Researcher: The target is UPF0340 protein STH78: MRAEARAAVGELLEAAGLSPGQVLVVGCSTSEVIGRRIGTAGSEAVAGAILEPLLEATQAAGVHLAVQCCEHLNRALVVERAAAERYDWERVTVVPVPRAGGALAARAMRRLPDAVVVEEIKADAGLDIGLTLIGMHLRRVAVPVRLKTAAIGHARVVAARTRPKLIGGARAVYEMQ

The starting minibinder is: MERFRRRGGDGDDFLLVQVEMVLEELEKYADDPDYRRAYRKFEEELEELFNEPGISDDEFYYRLRRILLKYMYFLR

Backbone model:
Amino acid sequence: MRAEARAAVGELLEAAGLSPGQVLVVGCSTSEVIGRRIGTAGSEAVAGAILEPLLEATQAAGVHLAVQCCEHLNRALVVERAAAERYDWERVTVVPVPRAGGALAARAMRRLPDAVVVEEIKADAGLDIGLTLIGMHLRRVAVPVRLKTAAIGHARVVAARTRPKLIGGARAVYEMQ
Amino acid sequence: MERFRRRGGDGDDFLLVQVEMVLEELEKYADDPDYRRAYRKFEEELEELFNEPGISDDEFYYRLRRILLKYMYFLR
């Protein structure tokens, strides 16, 4: 689990080429990682094995990590307050716990510096561990990234990067001359 | 699945990956009548959206996200 998470996020950060201050969103189902329902202690151990490599990689890149809660908390994001202030994301009042927020988000609430919860972000890349559907939190235009690390435990992994959308009509120019 | 092809769009292919994932998950549990019903309704909403004439990319992306979120209960 830990080595797979480290490999997946490393591959994504390289492919996405994020600059310091940009945002990576992650969604994770710990039950999908194990491939069955597990107790609270098992969920916390799995969350640790997954979250810690993600924190290490994003911190080394200067990238903000955003952790998606489950549907019980409207799929809200756990982020550090500095990121919420930098991008003017509106904070909301809730504390994610394993049974309402999910194990990864609950751990992120304790691990991120001055953690807060926000309902909307515009992430620059994303990692979906176990079909949690992170696409609503991605900046337009989201492009799939094919990872060599296609699974973490039993959970299918999909990833995205983003690019600026093309705008304008027939007169628009998209490359500097 | 392949019948849901984006036309005239700016190529937000990750949303299409997510559509495919939801369809596969709903189909996986097709023995459950609720999943079968959800699959049919999901397909109907997708067809309406993909066949919408003159829809902007922004409106298409927005509506697709809302459709995906509506069916997320069957992934958990």
């Amino acid at each position: 689990m830990r080595a797979e998470a480290r490999a997946a996020v490393g591959e994504l950060l390289e492919a996405a080429g994020l600059s310091p201050g940009q945002v990576l969103v992650v969604g994770c189902s710990t039950s999908e990682v194990i491939g069955r329902r597990i107790g609270t202690a098992g969920s916390e151990a799995v969350a640790g094995a997954i979250l810690e490599p993600l924190l290490e990689a994003t911190q080394a890149a200067g990238v903000h990590l955003a952790v998606q809660c489950c549907e019980h908390l409207n799929r809200a994001l756990v982020v550090e307050r500095a990121a919420a202030e930098r991008y003017d994301w509106e904070r909301v009042t809730v504390v994610p716990v394993p049974r309402a927020g999910g194990a990864l988000a609950a751990r992120a609430m304790r691990r991120l510096p001055d953690a807060v919860v926000v309902e909307e972000i515009k992430a620059d890349a994303g990692l979906d561990i176990g079909l949690t559907l992170i696409g609503m939190h991605l900046r337009r235009v989201a492009v799939p990234v094919r990872l060599k690390t296609a699974a973490i435990g039993h959970a299918r992994v999909v990833a995205a990067r983003t690019r600026p959308k093309l705008i304008g009509g027939a007169r628009a120019v998209y490359e500097m001359q | 699945m392949e019948r849901f092809r984006r036309r005239g769009g700016d190529g937000d292919d990750f949303l299409l990956v997510q559509v495919e994932m939801v369809l596969e998950e709903l189909e996986k549990y097709a023995d459950d009548p609720d999943y079968r019903r959800a699959y049919r309704k999901f397909e109907e909403e997708l067809e309406e959206l993909f066949n919408e004439p003159g829809i902007s990319d922004d409106e298409f992306y927005y509506r697709l996200r809302r459709i995906l979120l509506k069916y997320m209960y069957f992934l958990r």

Modeller: All structures and binding outcomes here are computed predictions, not measurements.

Researcher: The binder's E25, in helix 1, only grazes target L131. How would E25K change the interaction?

Modeller: It would weaken it greatly, by prediction, leaving no reliable pose. So slight a contact doesn't explain the loss. E25 stays.

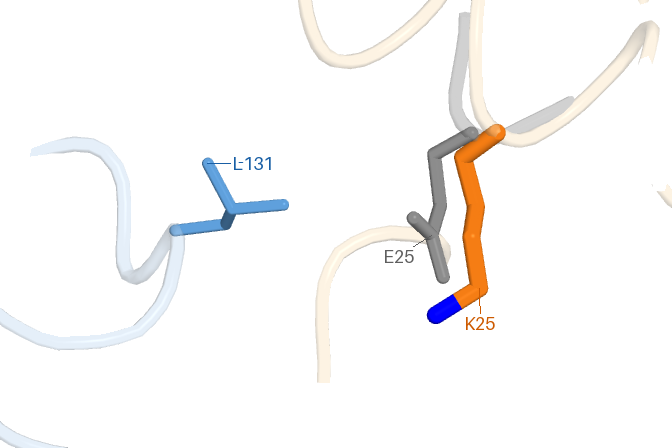
E25K overlaid on the earlier pose near target L131, with the old side chain gray, the new one orange and the target's residues blue. Dashes in these pictures mark polar contacts in a single prediction; some don't hold up in repeat predictions, and the text doesn't count them.

Researcher: R65, in binder helix 3, rests on target M136 and hydrogen-bonds to its backbone. Before I order R65M, does it hurt binding?

Modeller: Yes, predicted binding suffers badly, so R65 stays. The binder can't be placed with confidence, perhaps because methionine's side chain cannot donate that hydrogen bond.

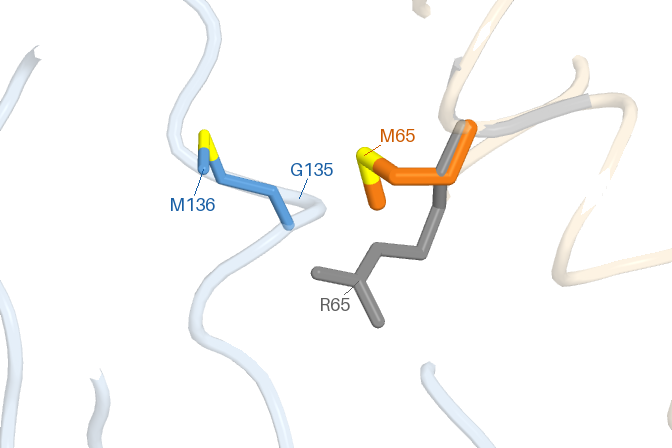
R65M overlaid on the earlier pose, beside target G135 and M136.

Researcher: Binder loop residue D12 touches target V141 and A142, while binder Y61 lies against target R140 and hydrogen-bonds to the backbone of G135. Does D12L/Y61D weaken or strengthen binding?

Modeller: It sharply weakens modelled binding, with no dependable pose, and both are dropped. Aspartate probably lacks tyrosine's reach, but either change could be responsible.

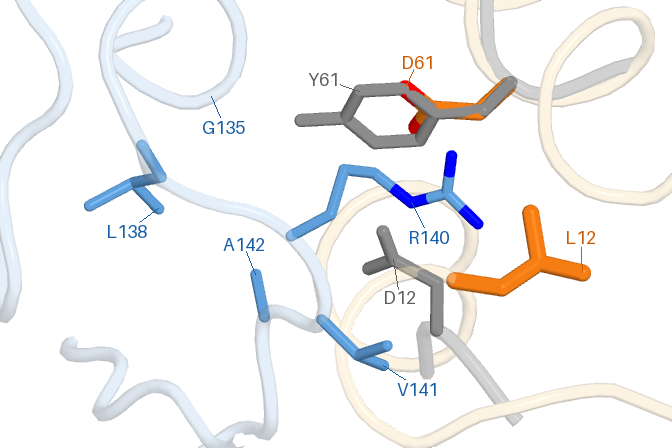
D12L/Y61D overlaid on the earlier pose, with target G135, R140, V141 and A142.

Researcher: M72, in helix 3, sits against target R75 and L133. Is this binder improved by M72V?

Modeller: It appears not; predicted binding is about the same, and M72 stays. Valine keeps both contacts and adds target E71, suggesting that a smaller hydrophobic side chain is tolerated.

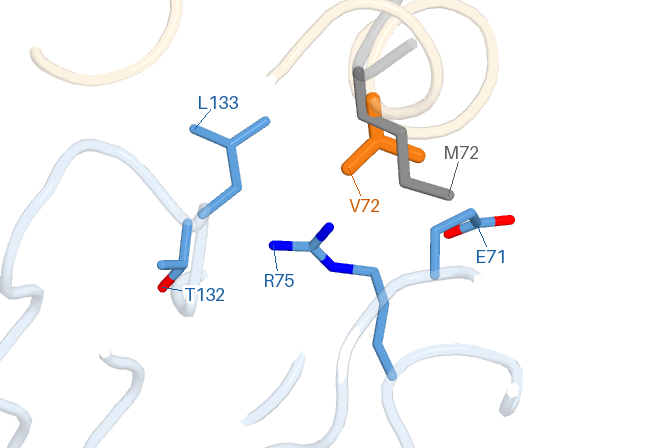
M72V with target E71, R75, T132 and L133.

Researcher: Binder E24, in helix 1, forms a salt bridge with target R156. How would E24W change the interaction?

Modeller: It is predicted to weaken it severely, and no convincing pose emerges. Tryptophan is bulky and neutral, so the lost charge pairing is a likely cause. E24 stays.

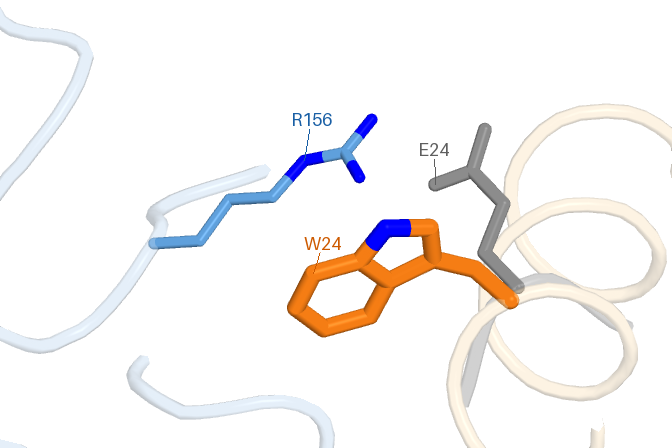
E24W overlaid on the earlier pose, beside target R156.

Researcher: D13, in binder helix 1, touches target P144 and shares a backbone hydrogen bond with target A142. Before I order D13E, does it hurt binding?

Modeller: No, it helps in the prediction, and joins the working design. Glutamate keeps the charge with a longer reach and still touches P144, but the backbone bond drops out. These contacts don't explain the gain.

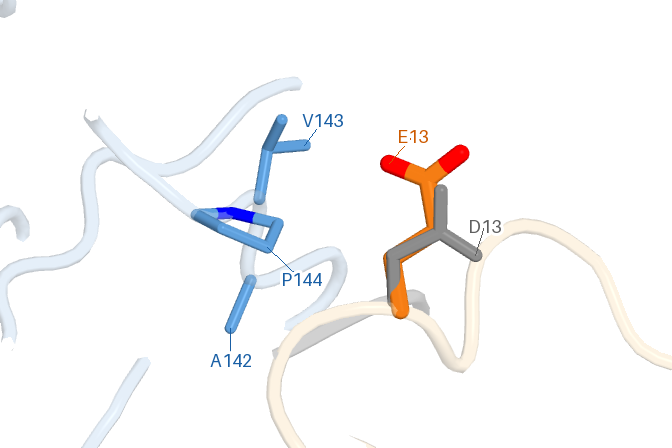
D13E with target A142, V143 and P144.

Researcher: With D13E in place, binder E25 rests against target L131. Does E25K weaken or strengthen binding here?

Modeller: It weakens predicted binding drastically, so E25 stays. With no trustworthy pose, it is unclear why this design takes the charge reversal so poorly.

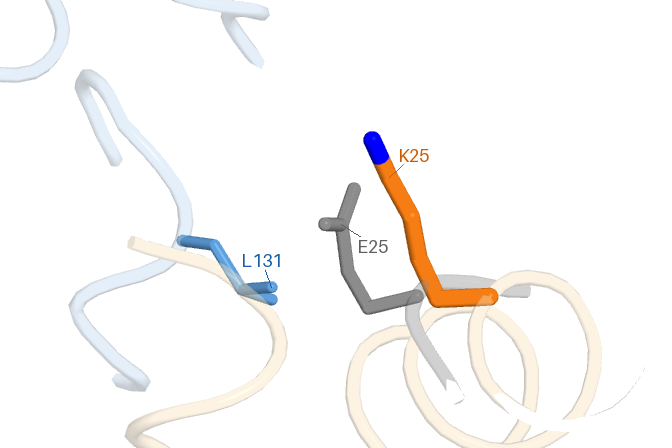
E25K overlaid on the earlier pose, beside target L131.

Researcher: Binder F14, in helix 1, nestles among target I134, G135, L138, A142, P144, V158, A159 and A160, and binder E25 touches target L131. Is the binder improved by F14V/E25V?

Modeller: It appears not; computed binding is far worse, with no reliable pose, and neither change is kept. Valine probably can't fill the hydrophobic pocket as the ring does, though E25V may contribute too.

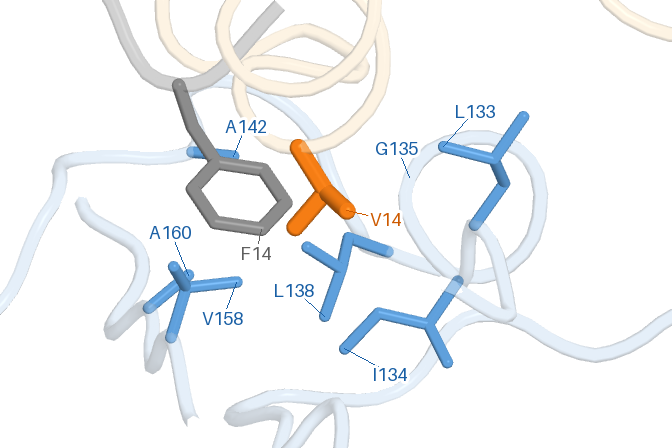
F14V overlaid on the earlier pose, among target I134, L138, A142, V158 and A160.

Researcher: M21, in binder helix 1, lies on target L131 and V158. How would M21L change the interaction?

Modeller: It is expected to weaken it, so M21 stays. Leucine touches the same residues, but the pose shifts. Binder L69 gains target M136, while binder D10 and D57 lose target K165, and binder Y61 loses target R140. Branched leucine may seat the helix differently from flexible methionine.

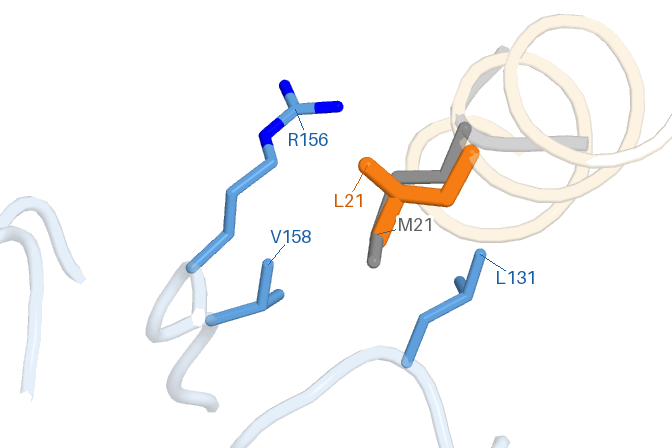
M21L with target L131, R156 and V158.

Researcher: Binder E13 leans on target P144. Before I order E13F, does it hurt binding?

Modeller: Yes, modelled binding suffers heavily, and no pose is credible. E13 stays. Since aspartate and glutamate are both accommodated, this position may prefer an acid to a bulky ring.

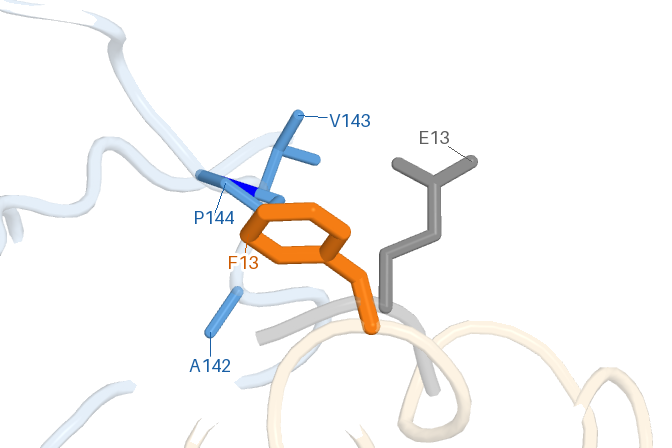
E13F overlaid on the earlier pose, with target A142, V143 and P144.

Researcher: D58, in binder helix 3, makes a salt bridge with target R140. Does D58Y weaken or strengthen binding?

Modeller: It weakens it in the prediction, so D58 stays. Tyrosine only brushes target E120 and M136, and the missing salt bridge is the likely cost. Binder F14 also loses target A159, and binder E25 loses target L131.

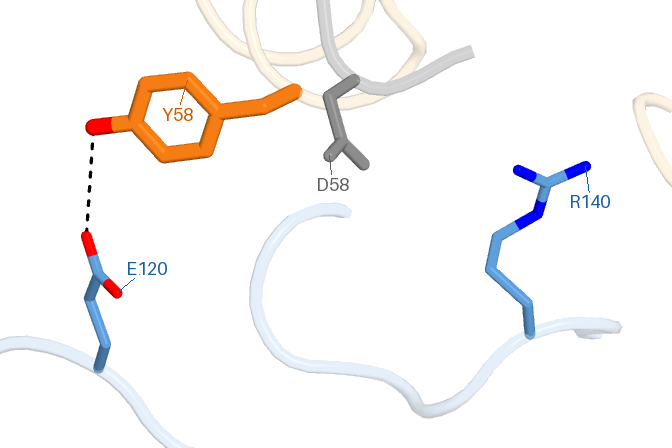
D58Y with target E120 and R140.

Researcher: Y39, in binder helix 2, has no lasting target contact, and binder M72 now touches target L131 and L133. Is the binder improved by Y39K/M72F?

Modeller: It appears so; predicted binding strengthens, and both enter the working design. K39 makes no lasting contact either, while F72 lies against target T132 and L133. The ring may cover that surface better, but neither change is tried alone, so the credit can't be assigned.

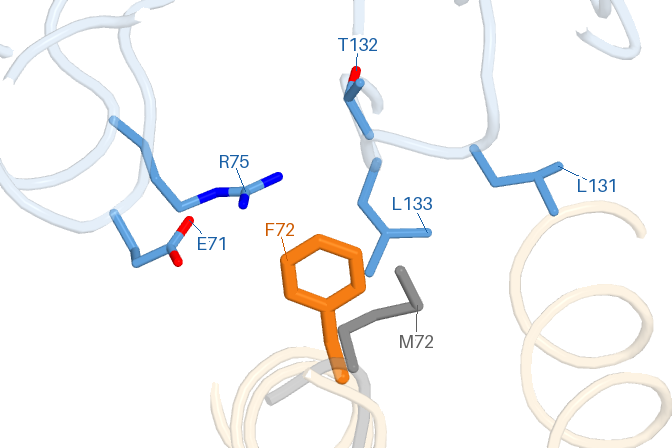
M72F with target R75, L131, T132 and L133.

Researcher: Binder loop residue D10 forms a salt bridge with target R163, touches K165 and L166, and hydrogen-bonds to L166's backbone. Binder D12 grazes target V141 and A142. How would D10A/D12I change the interaction?

Modeller: It would weaken it, as modelled, so both are dropped. The new residues merely skim target R140, and the pose shifts. Binder L15 and Q18 gain contacts, but binder E13 and V17 leave target P144, and binder E24 loses its bridge to target R156. Removing D10's polar contacts may unmoor the loop, though D12I could share the blame.

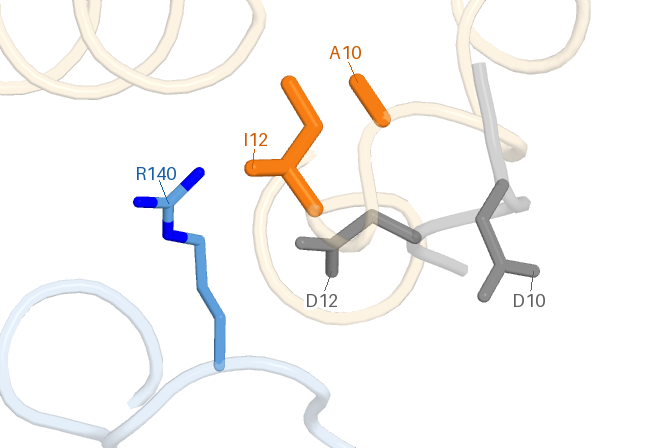
D10A/D12I near target R140, with the old binder overlaid on the new pose.

Researcher: In the working design, now carrying D13E/Y39K/M72F, E25 still touches target L131. Before I order E25K, does it hurt binding?

Modeller: No, here it is predicted to help, and it is kept. K25 hydrogen-bonds to the backbone of target L131 and touches L133, despite the like charge of target R75 nearby. Binder D12 and Q18 gain contacts as D10 and E13 lose some. Only Y39K/M72F separates this step from the previous E25K attempt, so that pair probably lets lysine settle here.

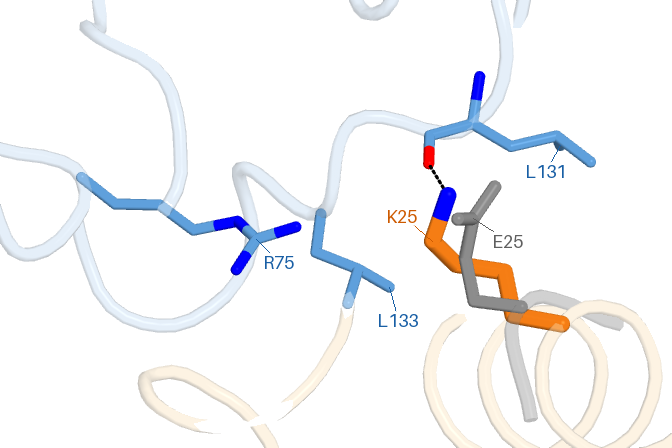
E25K with target R75, L131 and L133, the old binder overlaid on the new pose.

Researcher: Binder loop residue L75 touches target L133, and its backbone hydrogen-bonds to target R75. Does L75I weaken or strengthen binding?

Modeller: Neither; predicted binding is about steady, and L75 stays. Isoleucine keeps both interactions, presumably because it is similarly hydrophobic and the bond comes from the backbone.

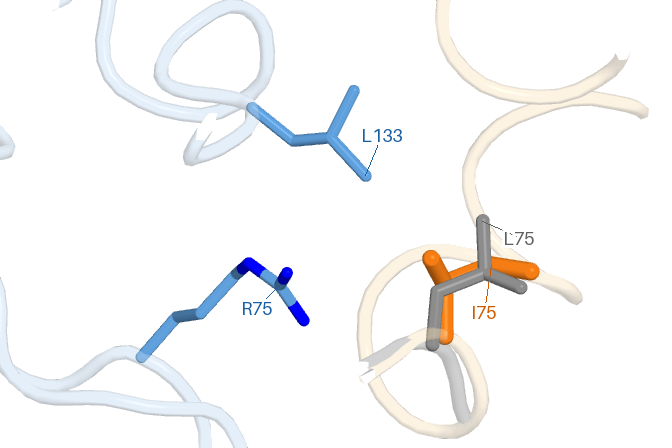
L75I with target R75 and L133.

Researcher: Which design is best overall?

Modeller: The one carrying D13E/E25K/Y39K/M72F, which has a confident pose and far better predicted binding than the start: MERFRRRGGDGDEFLLVQVEMVLEKLEKYADDPDYRRAKRKFEEELEELFNEPGISDDEFYYRLRRILLKYFYFLR

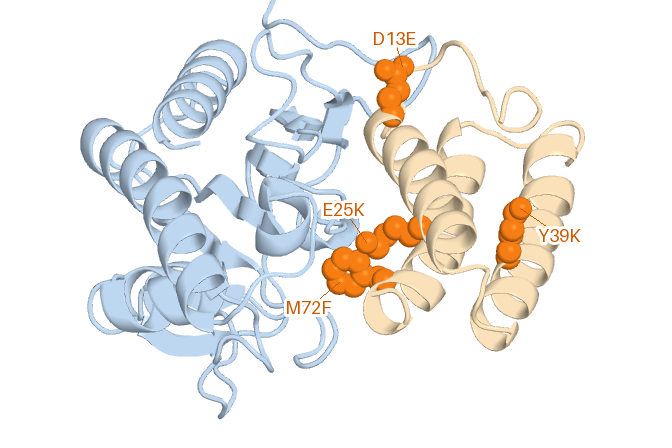
The final complex, with the target pale blue, the binder pale orange and the changed side chains as orange spheres.

Researcher: What does this target want from a binder?

Modeller: The predictions favor a hydrophobic core with charged edges. Binder F14 sets a large ring among target L138, A142, P144, V158 and A160, and methionine suits binder position 21, over target L131, L133 and V158. Position 72 takes hydrophobic side chains, with phenylalanine, introduced alongside K39, covering target R75, L133, M136 and H137. Arginine is preferred to methionine at binder 65, against target M136.

Around that core, they favor acids: binder E24 for target R156, binder D58 for target R140 or K165, and glutamate at binder 13, whose backbone pairs with target A142 in the final design. Binder D10, D12 and Y61 look worth keeping, though that evidence, like F14's, comes from paired changes.

They argue against aromatic replacements at binder 13, 24 or 58, leucine at 21, and probably a smaller residue at 14. Lysine at 25 is favored only with Y39K/M72F present, so it needs judging afresh in each design.